Single-residue changes in a nanobody directed at an Enterobacterales HD family hydrolase

The nanobody covered a surface of its target, an HD family hydrolase from Enterobacterales, where helices met adjoining loops. Leucine, valine and methionine side chains formed a hydrophobic patch there, bordered by charged residues and exposed backbone. All structures and outcomes described here were predicted by computation, and none was checked by experiment.

Target sequence: MSWISTYTGRHFNYAEPSLDDICIGDIAHALSQINRFCGHTLWPYSVAQHSIGASYIVPPEFAFEALMHDAHEAYVSNMMSPLKHMLPDYKQVEANVEVMVRLHYGLPLRMSAEVKHADLVMLATEKEALLHPNSGNWPILDGIEPSTQIIVPMSAADAEREFMNRFNELSPH

Starting nanobody: QLQLVESGGGLVQAGGSMRLSCAASRNIADDFVGWHRQAPGKQRELVAKIVEEYALYADSVKGRFTISRDNTKNTVYLQMNSLKVEDTAVYYCAASKVSDNAEYWGQGTQVTVSS

Predicted complex (target, then binder):
């Protein structure tokens, strides 16, 4: 079996995704319930909340790409980079799912430099606000200033609703 | 400023095969290109979409239709195998780029599948 049941009752097939397998309702719902940093933050912090924040700190023409940059995690979950690097088969499946979701929503298949930078700014902001002070220095963040955005806890329900609101505001159609 | 011309449609017996072509007036190697179809009395639906070497299909055609491109000819193809009467429709090619926020359409080509 190479498929899972989604929140709306679709069957998402990892081996051969289809246009019918992918819907925004499933993405918003799943991302609002998937926490970043393997849950080791001071309080629950969802991929949906992260994605909303990223969409606000890029130039407006990149806002939709920023909102959707982790949309594929609705199907493969959020995995920390050190663990992901130990799991090449997972990385291959993740990469394929990411490309298919990007194709579905007409996103650039490779992340824009502006969105990559915003993701790092969000990471710096999240580290400062959500992680233990003993987290230490992260070289990937050298030269990256945190956003002035204040990260306020969002429930799963609030994160889902606000993700959908942002999607409807930014979607090209 | 982009013209798309579909060809290859016609009458085919159920179970048969047909290849549609979408010829572009400029290089479309980086464009998103989709094949849509509209059956009588139905809304137009996207059945296949391609960018670079990556493709997605609707469930109704997955395993039977293949979208491909030949960038040397600025042409996108739809290979349709195991055709069914319900595949009868006008097929349209559409292309767009993320950067210009415009979508371009061909005139359509009729595909009729007889039982």
């Amino acid at each position: 079996m190479s498929w899972i049941s989604t929140y709306t009752g679709r069957h998402f097939n990892y081996a051969e995704p289809s246009l019918d397998d992918i819907c925004i309702g499933d993405i918003a719902h799943a991302l609002s319930q998937i926490n970043r940093f393997c849950g080791h933050t001071l309080w629950p912090y969802s991929v949906a909340q992260h994605s909303i924040g990223a969409s606000y700190i890029v130039p407006p023409e990149f806002a939709f790409e920023a909102l959707m940059h982790d949309a594929h995690e609705a199907y493969v979950s959020n995995m920390m980079s050190p663990l992901k690097h130990m799991l090449p088969d997972y990385k291959q499946v993740e990469a394929n799912v990411e490309v298919m979701v990007r194709l579905h929503y007409g996103l650039p298949l490779r992340m824009s430099a502006e969105v990559k930078h915003a993701d790092l700014v969000m990471l710096a902001t999240e580290k400062e606000a959500l992680l233990h002070p003993n987290s230490g220095n992260w070289p990937i963040l050298d030269g990256i200033e945190p956003s002035t955005q204040i990260i306020v806890p969002m429930s799963a329900a609030d994160a889902e609703r606000e993700f959908m609101n942002r999607f409807n505001e930014l979607s090209p159609h | 400023q982009l013209q798309l011309v579909e060809s290859g449609g016609g009458l085919v017996q159920a179970g048969g095969s047909m290849r549609l072509s979408c010829a572009a007036s400029r290089n479309i190697a980086d464009d998103f290109v989709g094949w849509h179809r509209q059956a009588p009395g139905k809304q137009r639906e996207l059945v296949a979409k391609i960018v670079e070497e990556y493709a997605l299909y609707a469930d109704s055609v997955k395993g039977r239709f293949t979208i491909s491109r030949d960038n040397t000819k600025n042409t996108v193809y739809l290979q349709m195998n195991s055709l069914k009467v319900e595949d009868t429709a006008v097929y349209y090619c559409a292309a767009s780029k993320v950067s210009d926020n415009a979508e371009y359409w061909g005139q359509g080509t009729q595909v009729t599948v007889s039982s």

Residues were numbered sequentially along each chain, without an antibody numbering scheme. Each mutant was made from and compared with the baseline, the best design up to that point.

Mutant 1. Tyrosine was put in place of Leu56, a CDR2 residue that lay against target Pro17, Ser18, Leu19, Met100, Leu103 and His104. The mutant came out far behind in the prediction and was dropped. It could not be placed reliably on the target, possibly because the aromatic ring was too large for the space leucine had filled.

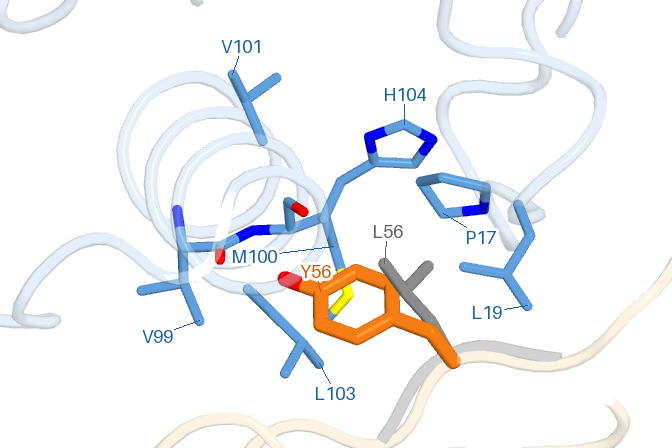
Tyrosine (orange) in place of Leu56 (gray), laid onto the baseline pose, with target residues including Leu19, Met100 and Leu103 in blue. Dashes in these pictures mark polar contacts in a single prediction; the discussion ignores those that don't recur across predictions.

Mutant 2. Isoleucine took the place of Tyr54, whose ring reached from CDR2 onto target Val99, Met100 and Leu109. This change was expected to reduce affinity greatly, so tyrosine stayed. No dependable binding geometry emerged, which suggested that a short, branched side chain could not cover this hydrophobic surface as the ring had.

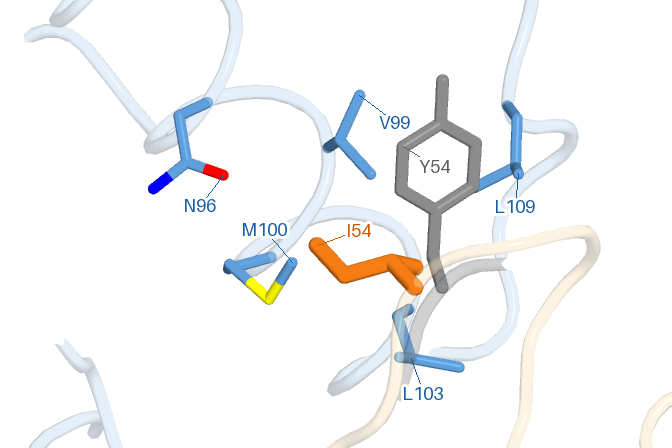
Isoleucine in place of Tyr54, laid onto the baseline pose, with target Val99, Met100 and Leu109.

Mutant 3. This mutant carried leucine in place of Ala55 in CDR2, which only grazed target Met100 and Leu103. Predicted affinity was about the same, and the baseline was kept. The nanobody adopted a different pose in which the leucine made no consistent target contact, so the result said little about its fit in the original one.

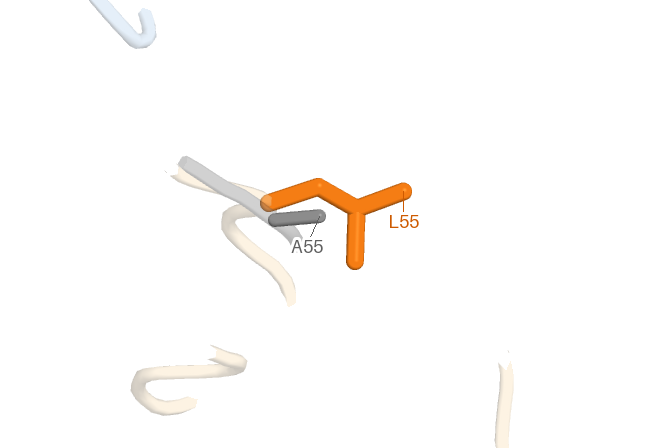
Leucine in place of Ala55, with the baseline nanobody laid onto the mutant's pose and no target residue close enough to draw.

Mutant 4. Glycine was introduced in place of Glu52, a CDR2 residue that rested on target Leu109 and formed a salt bridge with Arg110. The prediction put the mutant far behind, and it was discarded. Its position on the target was uncertain. Loss of the charge pair and packing was a likely cause, perhaps compounded by a more flexible loop.

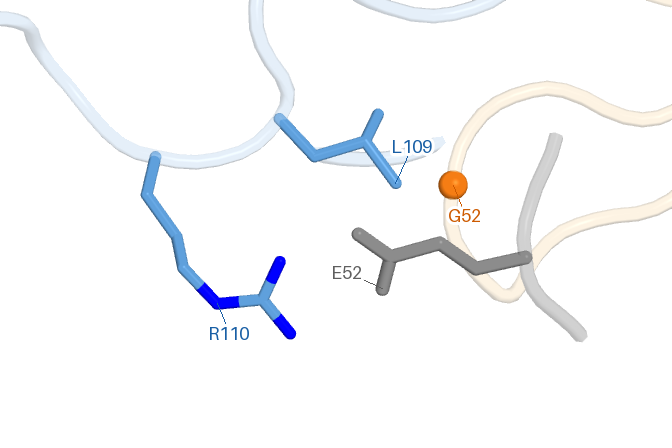
Glycine in place of Glu52, laid onto the baseline pose, with target Leu109 and Arg110.

Mutant 5. Valine stood in place of Ala58 in CDR2, which lightly touched target Leu19 and Asp20. The change was expected to reduce affinity and was not retained. The complex was no longer modelled with confidence. The branched side chain may have crowded its neighbours, although alanine's faint contacts did not establish this.

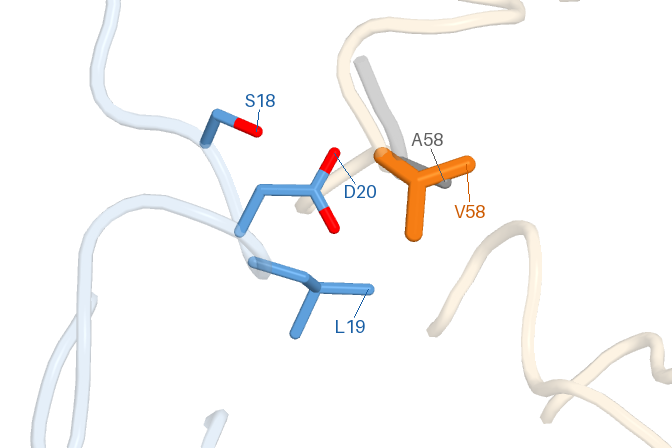
Valine in place of Ala58, with target Ser18, Leu19 and Asp20.

Mutant 6. Isoleucine was tried in place of Leu56, the nanobody residue lodged between the target's Pro17 to Leu19 segment and its Met100, Leu103 and His104. The mutant came out about level in the prediction, and leucine was kept. The pose differed, however, with isoleucine against target His117. The tie was therefore no evidence that isoleucine could fill the original site.

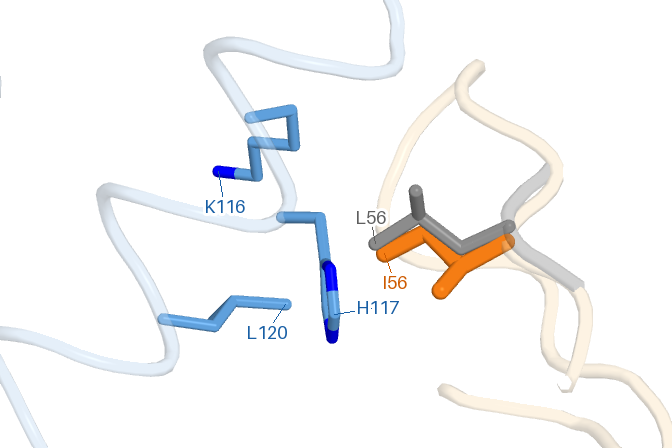
Isoleucine in place of Leu56, with the baseline nanobody laid onto the mutant's pose, beside target Lys116, His117 and Leu120.

Mutant 7. Arginine was put in place of Asn101, a CDR3 residue with no persistent target contact. This change was expected to enhance affinity greatly, and the mutant became the baseline. The arginine only brushed Pro172 near the target's C terminus, too little to explain so large a gain. Its longer reach or positive charge may have contributed.

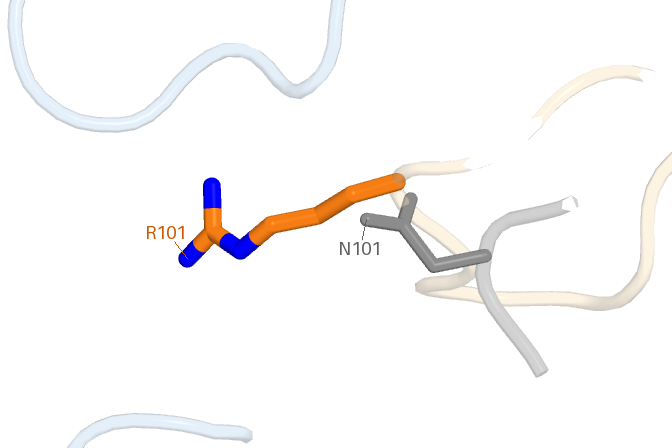
Arginine in place of Asn101, with no target residue close enough to draw.

Mutant 8. Glycine took the place of Leu56 in CDR2, which spanned target residues including Leu19, Met100 and Leu103. Predicted affinity fell sharply, and the change was dropped. Glycine made only glancing contact with those residues, and nanobody Asp59 lost its packing against target Asp20. Removing the side chain probably left a hydrophobic gap and loosened the adjoining interface.

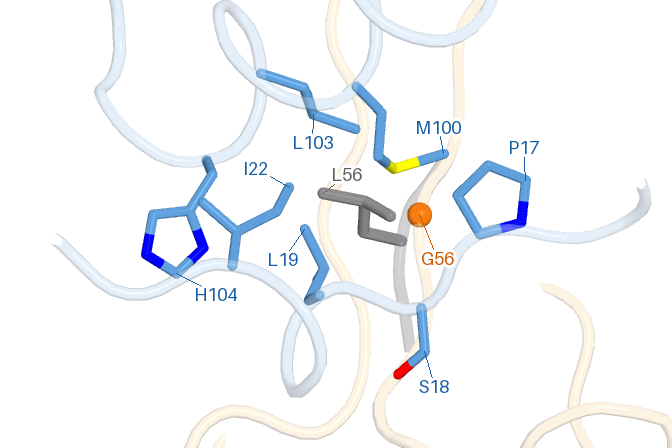
Glycine in place of Leu56, with target Leu19, Met100, Leu103 and His104.

Mutant 9. Leucine was introduced in place of Ile50, a CDR2 residue in marginal contact with target Leu103. The mutant came out far behind in the prediction and was set aside. No reliable pose was obtained. So slight a contact did not explain the loss, which may have reflected how the side chain supported CDR2.

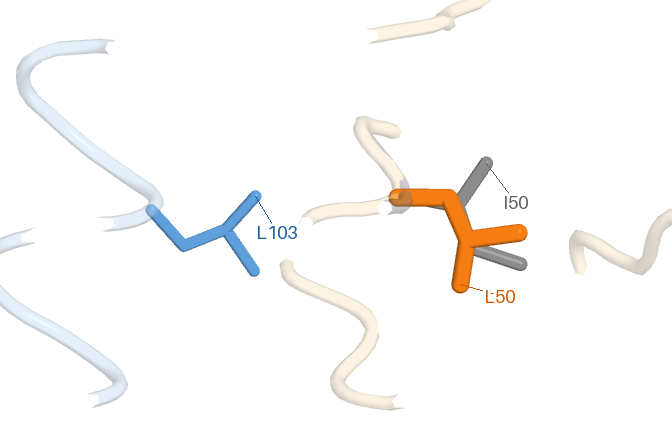
Leucine in place of Ile50, laid onto the baseline pose, with target Leu103.

Mutant 10. This mutant had alanine in place of Val51, which pressed from CDR2 against target Leu103 and Leu109. It came out ahead in the prediction and became the baseline. Alanine only skimmed the same leucines, so the gain came with less direct contact. The smaller side chain may have let the surrounding residues settle more comfortably.

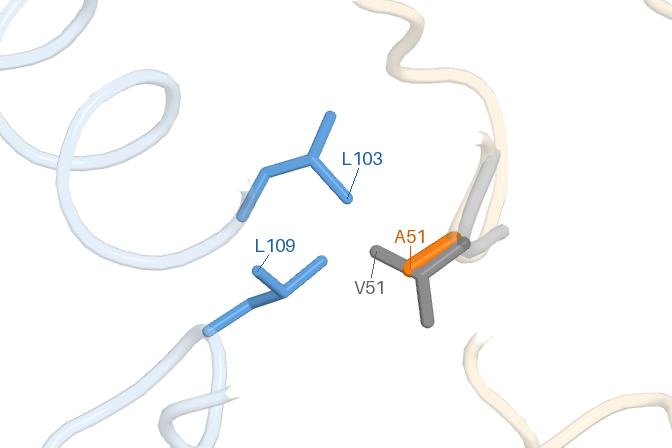
Alanine in place of Val51, with target Leu103 and Leu109.

Mutant 11. Asparagine stood in place of Tyr57 in CDR2, whose backbone was hydrogen-bonded to that of target Leu19. Expected affinity was essentially unchanged, and tyrosine was kept. Asparagine made the same bond, consistent with an interaction that depended little on the side chain.

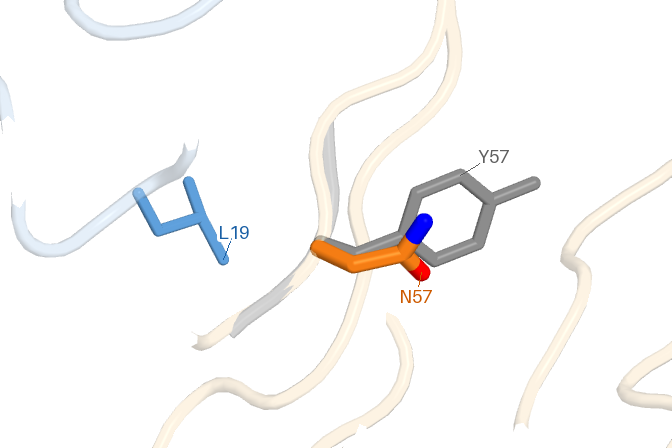
Asparagine in place of Tyr57, with target Leu19.

Mutant 12. Leucine was again put in place of nanobody Ile50, which still grazed target Leu103, now in the baseline carrying Ala51. The prediction was about even, and isoleucine stayed. Leucine kept the same light contact. Only position 51 distinguished this design from mutant 9, so the smaller neighbour may have given CDR2 room to accommodate leucine.

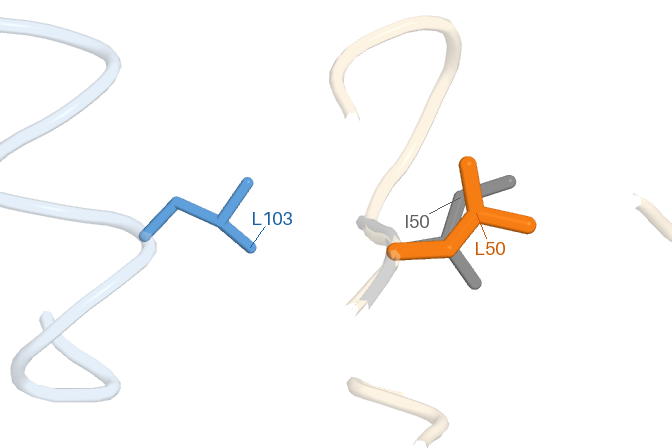
Leucine in place of Ile50, with target Leu103.

Mutant 13. Lysine took the place of Arg101 in CDR3, which in this baseline lay on target Pro172 and hydrogen-bonded to the backbone of Leu170. The mutant came out neither ahead nor behind in the prediction, and arginine was retained. Lysine lacked that bond and only brushed target Pro172 and His173. A long, positively charged side chain thus seemed to matter more than any particular contact.

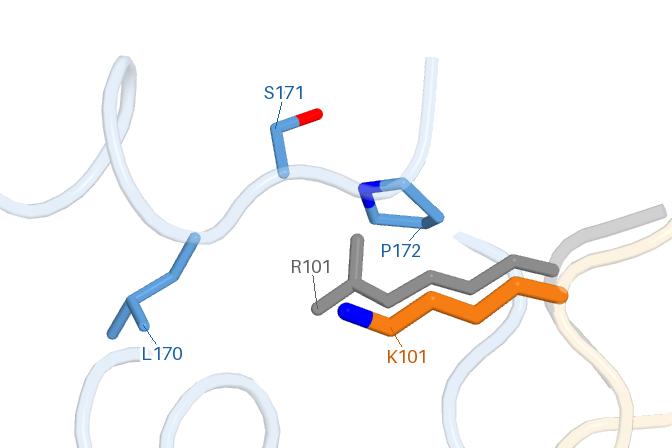
Lysine in place of Arg101, with target Leu170, Ser171 and Pro172.

Mutant 14. Arginine was tried in place of Glu52, the CDR2 residue that contacted target Leu109 and paired with Arg110. A large reduction in affinity was expected, and glutamate remained. The mutant had no well-defined pose. Repulsion from target Arg110 was plausible, and the similar result with glycine pointed to the lost salt bridge as a shared cause.

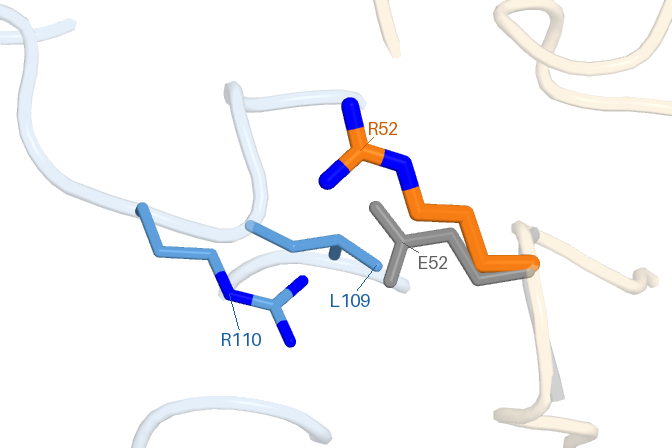
Arginine in place of Glu52, laid onto the baseline pose, with target Leu109 and Arg110.

Mutant 15. Alanine was introduced in place of Val98, a CDR3 residue that leaned on target Leu107 and Pro108. The change was expected to enhance affinity and was carried into the baseline. Alanine kept the Pro108 contact, while nanobody Ser99 gained a backbone-to-backbone hydrogen bond with target Gly106. Less bulk probably allowed the two loops to approach more closely.

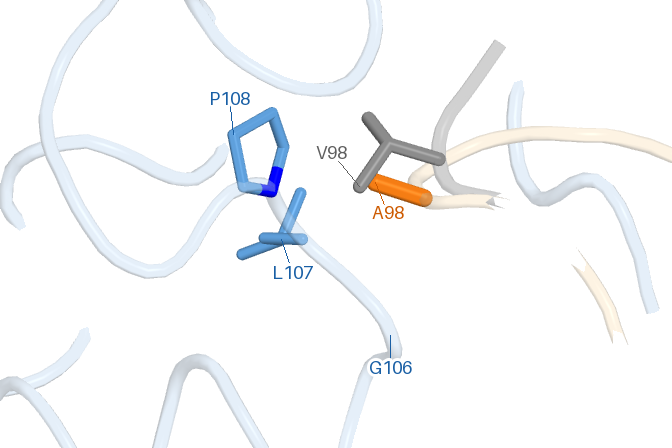
Alanine in place of Val98, with target Gly106, Leu107 and Pro108.

Mutant 16. Methionine was put in place of Tyr57, the CDR2 residue whose main chain bonded to that of target Leu19. This made little difference to predicted affinity and was not adopted. The hydrogen bond persisted, as it had with asparagine, again suggesting that the backbone did the work here.

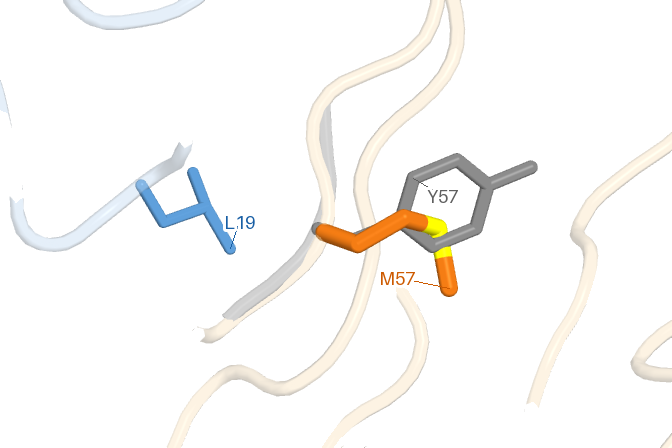
Methionine in place of Tyr57, with target Leu19.

Mutant 17. Histidine stood in place of Phe32 in CDR1, whose ring covered target Leu103, Gly106, Leu107 and Leu109. The mutant roughly matched the baseline in the prediction, and phenylalanine was kept. Histidine still lay against target Leu103 and Gly106 and hydrogen-bonded to the Leu107 backbone. That polar contact may have offset the reduced hydrophobic packing.

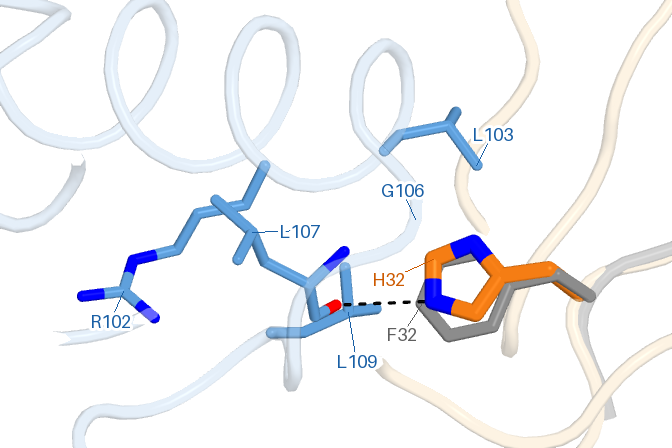
Histidine in place of Phe32, with target Leu103, Gly106, Leu107 and Leu109.

Mutant 18. Arginine took the place of Leu56, the CDR2 residue seated among target Pro17, Ser18, Leu19, Met100, Leu103 and His104. The prediction left the mutant far behind, and it was discarded. No trustworthy placement was found, probably because a long, charged side chain was poorly suited to this largely nonpolar site.

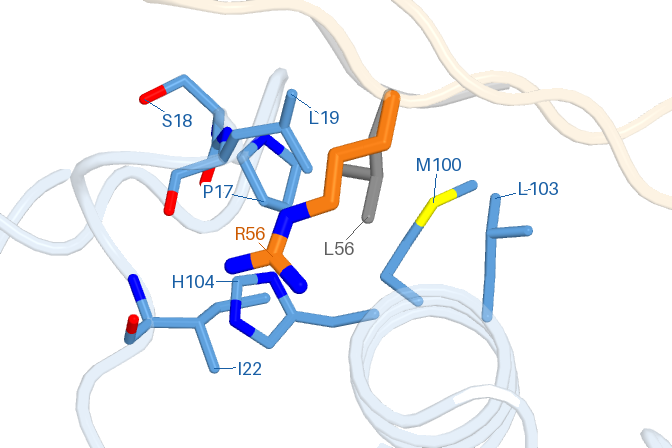
Arginine in place of Leu56, laid onto the baseline pose, with target Leu19, Met100, Leu103 and His104.

The best design overall was mutant 15, which combined alanine in place of Val51, alanine in place of Val98 and arginine in place of Asn101. It came out far ahead of the starting nanobody in the prediction, and its interface was modelled with confidence.

Final nanobody: QLQLVESGGGLVQAGGSMRLSCAASRNIADDFVGWHRQAPGKQRELVAKIAEEYALYADSVKGRFTISRDNTKNTVYLQMNSLKVEDTAVYYCAASKASDRAEYWGQGTQVTVSS

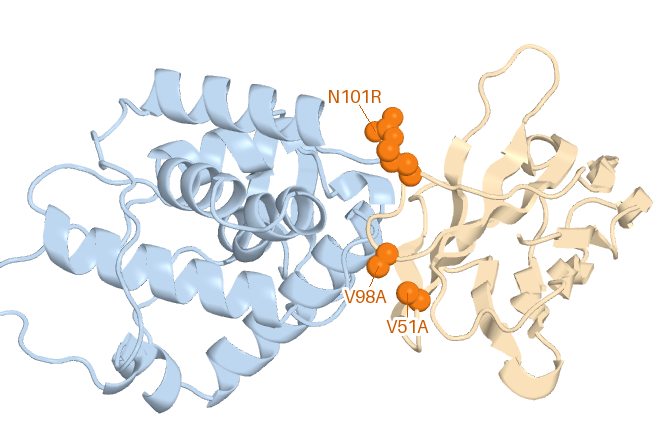
The whole final complex, with the target in pale blue, the nanobody in pale orange and the side chains that differed from the start as orange spheres.

Taken together, the predictions favored a binder whose CDR2 carried the interface. Leucine at 56 fitted between target Leu19, Met100 and Leu103, tyrosine at 54 covered target Val99, Met100 and Leu109, and glutamate at 52 paired with target Arg110. Nanobody position 57 contributed a backbone hydrogen bond with every side chain tried, and position 32 accepted either a phenylalanine or a histidine ring. Nanobody Leu46, Lys49, Asp59, Lys62, Ser99 and Glu103 also contacted the target but were not varied.

The predictions further favored small side chains at nanobody positions 51 and 98, and a long, positively charged one at 101, near the target's C terminus. They disfavored tyrosine, glycine or arginine at 56, isoleucine at 54, removal or reversal of the charge at 52, valine at 58, and leucine at 50 while valine occupied 51.